The target is thioredoxin from Trapa.

Target sequence: MSAQEVQDLVRGERNVPLIIDFYATWCGPCILMAQELEMLAVQYESNAMIVKVDTDDEYEFARDMQVRGLPTLYFISPDPNKEAIRTEGLVPIQMMRDIIDNEM

Starting minibinder: GLVEYSDLSYVVQLAIFVAYQGLREYTLDDFDSEEDWEDFLEEAFFEYFVDYLEENGDNTEYSDEEEDQAFAIFYEYQLSAYEYERAMRRRRRR

Here is the predicted structure of the unmutated complex.
Amino acid sequence: MSAQEVQDLVRGERNVPLIIDFYATWCGPCILMAQELEMLAVQYESNAMIVKVDTDDEYEFARDMQVRGLPTLYFISPDPNKEAIRTEGLVPIQMMRDIIDNEM
Amino acid sequence: GLVEYSDLSYVVQLAIFVAYQGLREYTLDDFDSEEDWEDFLEEAFFEYFVDYLEENGDNTEYSDEEEDQAFAIFYEYQLSAYEYERAMRRRRRR
Repeated sequence: MSAQEVQDLVRGERNVPLIIDFYATWCGPCILMAQELEMLAVQYESNAMIVKVDTDDEYEFARDMQVRGLPTLYFISPDPNKEAIRTEGLVPIQMMRDIIDNEM
Repeated sequence: GLVEYSDLSYVVQLAIFVAYQGLREYTLDDFDSEEDWEDFLEEAFFEYFVDYLEENGDNTEYSDEEEDQAFAIFYEYQLSAYEYERAMRRRRRR
């Protein structure tokens, strides 16, 4: 997904959490994370938005989001008053579920 | 490897995650060589890993193979972070 499309989702009105996966095709751990995110997408279908950003294509956006390593996830609440949750590295799928269910 | 990440128990996966959070600030730039960096990370990782599992493992058993895979995954994340920073620094000049 392009940086502009993601920024429109962040600024737009939503009633579900937005999860942003910053990755690169050369990043081995990113491939493992992608499998976890596919399971998460099936589980949450219409109850969360899960999008991926290739940092090689969108390096300025990744820099602006202060991505320091891969993979990096952002969990953005539909409530604009809640701060985004940022995770770096290997995130177990159950932790992702707990964040979505309890912190969004 | 022989042990996939998804085959690791949840508490082992959390142990890797916590170790990464504690050690992510120690990049190759802080060390005289890649060998020194990896040696530091290996010693520090196993301290975090063992400590976490003793406190939170709920008597979960893990094999030597799982322990080795846990460090391999952790190190791959550390290396990916370093390689990302290198790529981003190169792009600032373009």

All structures and outcomes here are computed, so each verdict reflects a predicted interface score and no affinity has been measured.

The first variant changes the binder's tyrosine 84 to valine, and predicted affinity is lower. Tyr84, in helix 3, lies against the target's Thr55 and Val67 through Leu70, and hydrogen bonds to the Val67 backbone. With valine, no reliable binding arrangement emerges, probably because such a short side chain cannot span that surface.

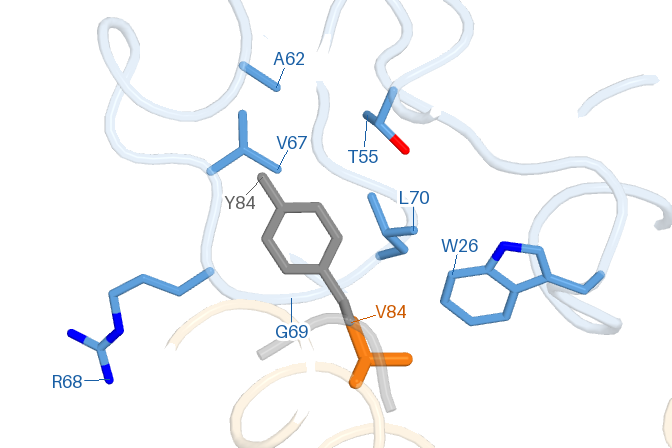
Tyrosine 84 to valine near the target's Thr55 and Val67 through Leu70, with the old side chain gray, the new one orange and target residues blue. Throughout, dashed lines are the polar contacts of just the one model drawn; some don't hold up in repeat predictions, and the text doesn't count them.

Changing phenylalanine 17 to valine, in helix 1, is expected to hurt. The ring covers the target's Val91, Pro92 and Met95, whereas valine only grazes Leu90 and Pro92, which suggests it is too small for this nonpolar patch. The binder's Gln21 also loses its hydrogen bond to the target's Glu88 backbone.

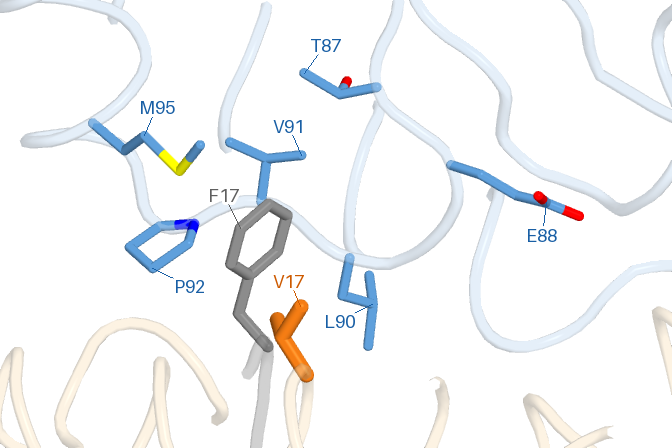
Phenylalanine 17 to valine beside the target's Leu90, Val91, Pro92 and Met95.

With tyrosine 84 changed to isoleucine, predicted binding is much weaker. As with valine, the binder cannot be placed with confidence. Greasiness alone seems to be no substitute for tyrosine's reach, flat ring and hydrogen bond.

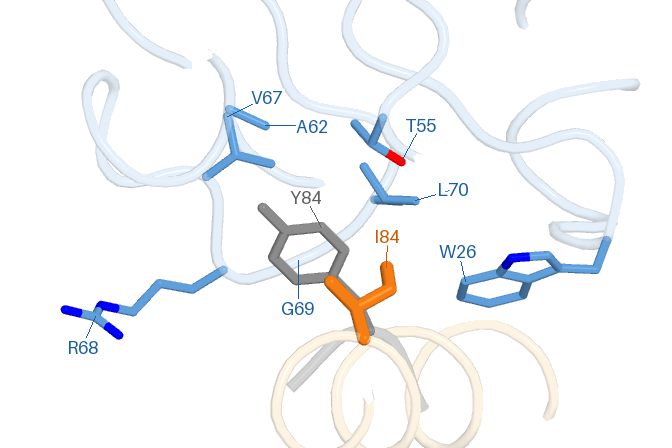
Tyrosine 84 to isoleucine near the target's Thr55 and Val67 through Leu70.

Serine 6 to glutamine, in the loop before helix 1, is superior by the score. Serine hardly reaches the target's Glu36, while the longer glutamine hydrogen bonds to its neighbor Gln35. That bond plausibly outweighs the contact lost between the binder's Tyr84 and the target's Gly69. This becomes the best design so far.

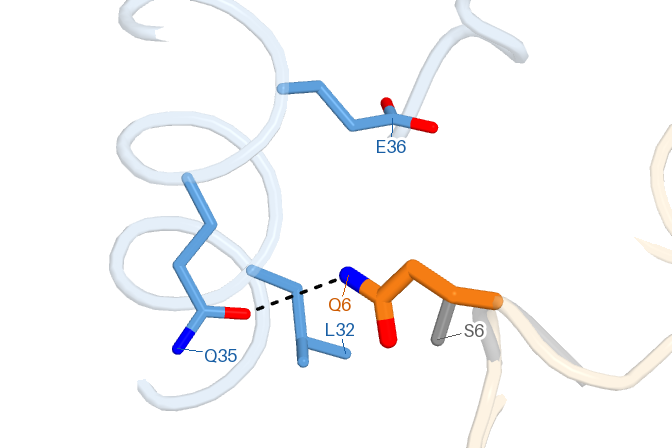
Serine 6 to glutamine beside the target's Leu32, Gln35 and Glu36.

On that background, serine 80 to tyrosine lowers predicted affinity. This helix 3 serine rests on the target's Pro29, and tyrosine extends the contact to Trp26, Cys27 and Gly28. The added contacts do not explain the decline, though a bulky ring may fit awkwardly against this stretch.

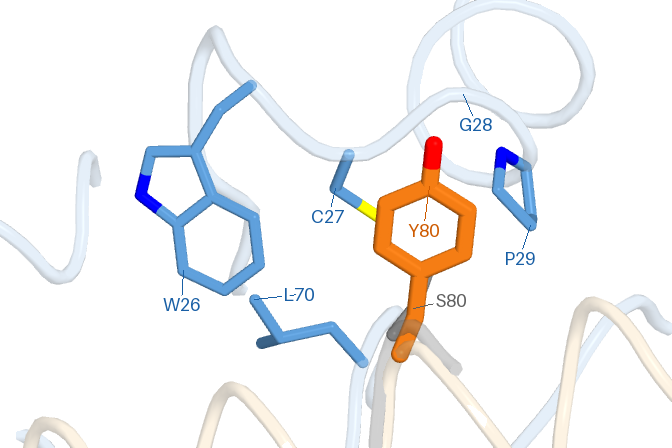
Serine 80 to tyrosine beside the target's Trp26 through Pro29.

Tyrosine 5 to isoleucine is far inferior by the score. From the binder's opening loop, Tyr5 lies against the target's Leu32 and Leu90, and without it the modelled complex becomes uncertain. A broad ring may bridge those two leucines in a way that a compact, branched side chain cannot.

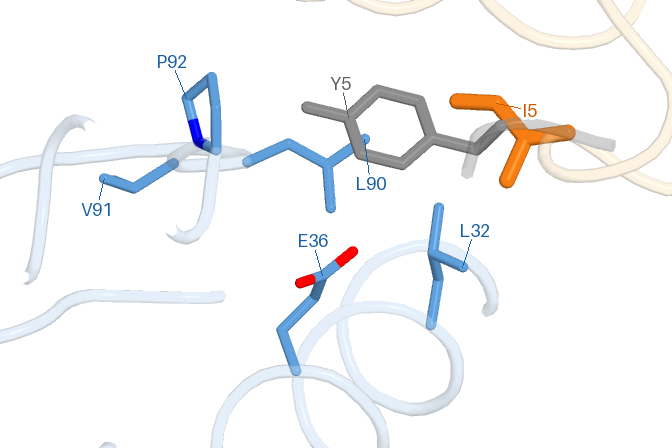
Tyrosine 5 to isoleucine near the target's Leu32, Glu36 and Leu90.

Predicted binding is weaker when methionine 88, in helix 3, changes to arginine. Methionine nestles against the target's Tyr59 and Arg63, but arginine leaves both and just brushes Val67. A positive charge is probably unwelcome so near Arg63.

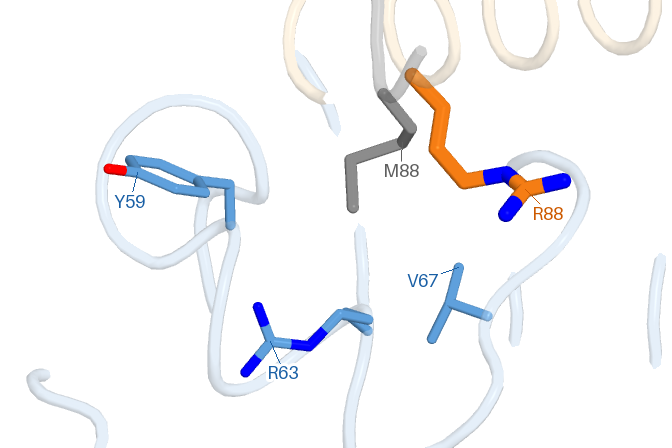
Methionine 88 to arginine near the target's Tyr59, Arg63 and Val67.

Glutamine 13 to isoleucine is expected to hurt badly. Gln13, in helix 1, sits against the target's Pro92, and the isoleucine variant has no dependable placement on the target. One contact hardly explains so large an effect, but making a side chain more hydrophobic next to a proline is evidently no guarantee of a better prediction.

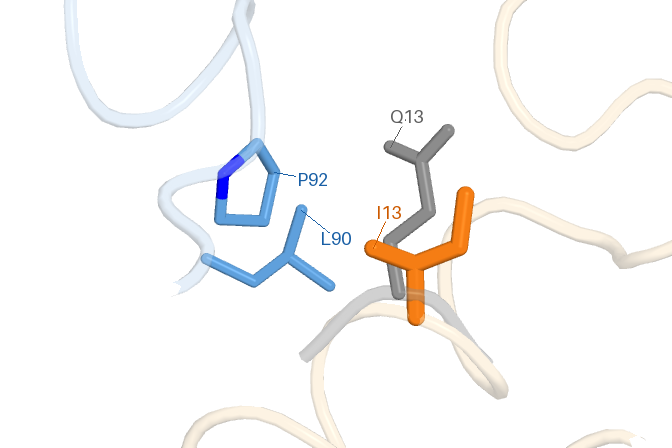
Glutamine 13 to isoleucine near the target's Leu90 and Pro92.

For glutamine 21 to arginine, also in helix 1, predicted affinity is much lower. Glutamine hydrogen bonds to the backbone of the target's Glu88, while arginine makes no lasting contact. A nearby glutamate might seem to invite a positive charge, but the original bond is to the main chain and likely depends on the amide's length and geometry.

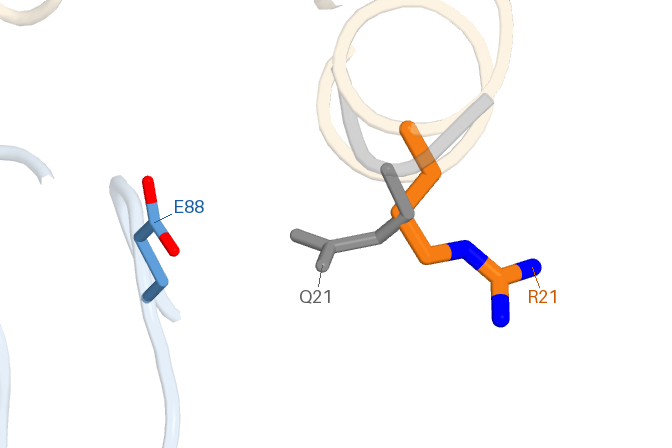
Glutamine 21 to arginine beside the target's Glu88.

Changing leucine 14 to alanine gives a variant that is inferior by the score. This helix 1 leucine leans on the target's Pro92, whereas alanine's methyl group only skims Pro92 and Met95. Thinner nonpolar packing is the likely cost.

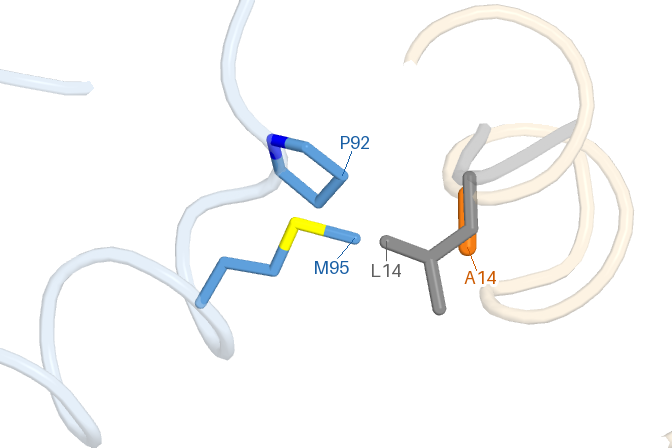
Leucine 14 to alanine near the target's Pro92 and Met95.

Glutamate 85 to threonine, in helix 3, weakens predicted binding. Both side chains make only glancing contact with the target's Arg68, although removing the negative charge could forfeit some longer-range attraction. Elsewhere, the binder's Tyr84 regains the target's Gly69, but Tyr5 loses Leu32 and Leu14 loses Pro92, so the cause may be indirect.

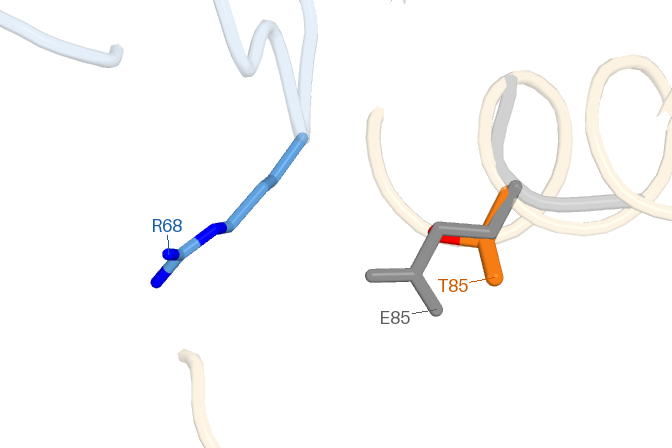
Glutamate 85 to threonine near the target's Arg68.

Alanine 87 to arginine, in the same helix, is expected to help. Alanine has no consistent contact, while arginine lies along the target's Trp26 and forms a salt bridge with Asp56. The site appears to suit both parts of arginine, offering an aromatic surface for its long chain and an acid for its charged tip. The best design so far now carries Gln6 and Arg87.

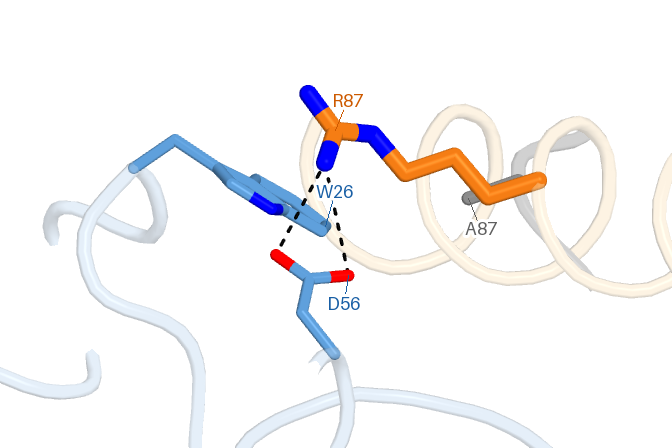
Arginine replacing alanine 87 beside the target's Trp26 and Asp56.

Next door, methionine 88 to phenylalanine lowers predicted affinity. The ring touches the target's Tyr59 and Arg63 just as methionine does, while the binder's distant Tyr5 loses contact with the target's Leu32. The local contacts offer no clear explanation. Taken with the arginine variant, the result suggests a preference for a side chain that is both flexible and uncharged.

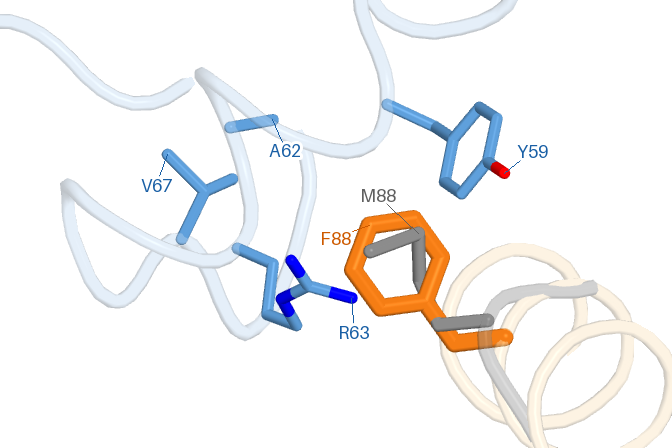
Methionine 88 to phenylalanine near the target's Tyr59, Ala62, Arg63 and Val67.

With tyrosine 77 changed to glutamine, in helix 3, predicted binding is much stronger. Tyrosine contacts the target's Pro29 and Leu90 and hydrogen bonds to the Leu90 backbone. Glutamine keeps all of this and adds Gly89, perhaps because a slimmer polar side chain settles more easily against the main chain.

Other contacts change as well. The binder's Gln6 gains a hydrogen bond to the target's Glu36, and its Arg24 no longer sits close to the like-charged Arg68, although Phe17 gives up the target's Val91. Part of the gain may therefore come from a better overall fit. Gln77 joins Gln6 and Arg87 in the best design so far.

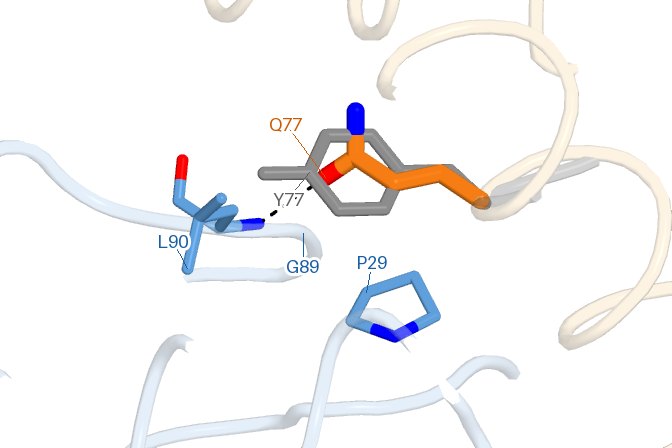
Tyrosine 77 to glutamine beside the target's Pro29, Gly89 and Leu90.

Phenylalanine 17 to leucine is far inferior by the score. Phenylalanine rests on the target's Met95, but leucine ends up against Leu32 and Leu90 as the whole binder shifts. New contacts form around the target's Trp26, Gly28 and Pro29, while the binder's Tyr5 loses Glu36 and Leu90 and its Gln6 loses the bond to Glu36. Since valine also fares worse here, the aromatic ring may help hold helix 1 in position.

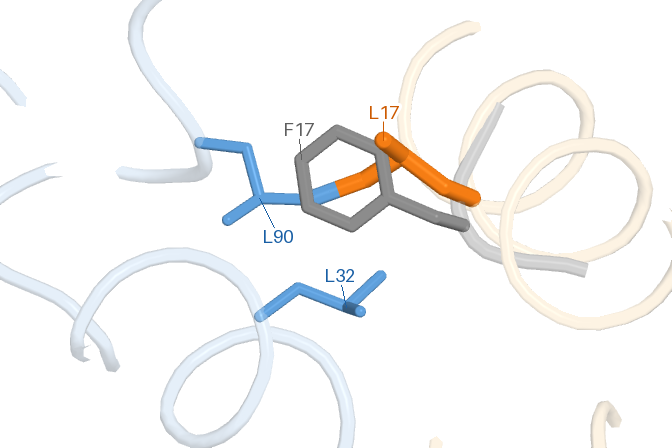
Phenylalanine 17 to leucine near the target's Leu32 and Leu90, with the old binder laid onto the new pose.

Changing glutamine 77 to phenylalanine is expected to hurt. The ring still touches the target's Pro29 and Leu90, but it loses Gly89 and cannot make the side-chain hydrogen bond to the Leu90 backbone. The binder's Phe17 recovers the target's Val91, while Gln6 loses its bond to Glu36. Tyrosine makes the backbone bond and still trails glutamine, so a slim shape probably matters along with polarity.

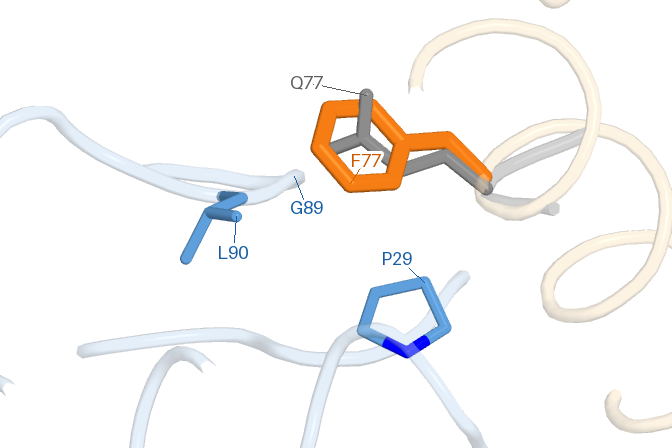
Glutamine 77 to phenylalanine beside the target's Pro29, Gly89 and Leu90.

Isoleucine 73 to valine, in helix 3, leaves predicted affinity about the same. Either residue only grazes the target's Pro29, Leu32 and Leu90, so one carbon fewer seems to matter little. The binder's Tyr5 and Gln6 lose their contacts with the target's Glu36 without a clear penalty, and Ile73 is retained.

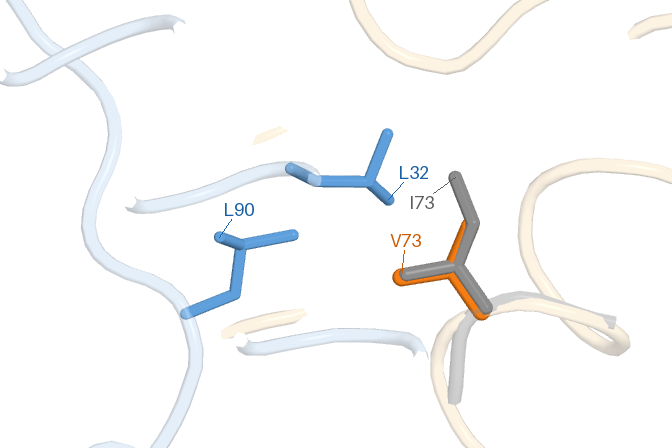
Isoleucine 73 to valine near the target's Leu32 and Leu90.

The best design overall combines serine 6 to glutamine, alanine 87 to arginine and tyrosine 77 to glutamine. It is far superior to the start by the score, and its interface is predicted with confidence.

Final minibinder: GLVEYQDLSYVVQLAIFVAYQGLREYTLDDFDSEEDWEDFLEEAFFEYFVDYLEENGDNTEYSDEEEDQAFAIFYEQQLSAYEYERRMRRRRRR

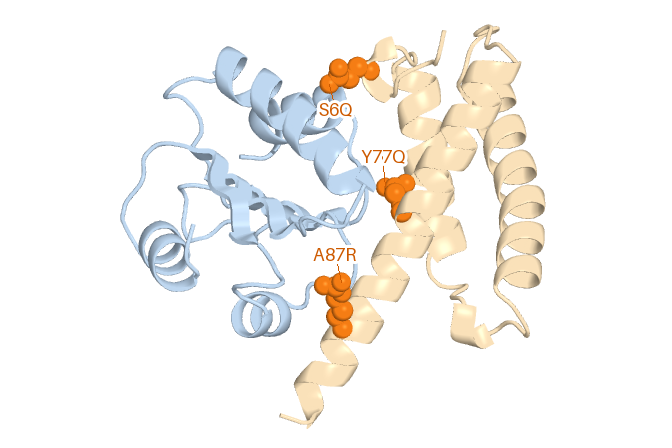
The final complex, with the target pale blue, the binder pale orange and the side chains that differ from the start as orange spheres.

Against this target, the predictions favor aromatic rings at three binder positions: Tyr84 along the target's Val67 to Leu70 stretch, Tyr5 at Leu90, and Phe17 by Met95. Around the target's Pro92, they favor keeping the binder's Gln13 and Leu14. They also favor glutamines where hydrogen bonds are available, with Gln21 and Gln77 meeting the backbone of the target's Glu88 and Leu90, and Gln6 reaching toward Gln35 and Glu36. Arginine suits binder position 87, where it lies on the target's Trp26 and shares Asp56 with the binder's Arg91, while flexible, neutral methionine suits position 88 against the target's Tyr59 and Arg63.

The changes the predictions disfavor are smaller aliphatic residues at binder positions 5, 14, 17 and 84, isoleucine at 13, arginine at 21 or 88, threonine in place of Glu85, and bulky rings at 77, 80 or 88.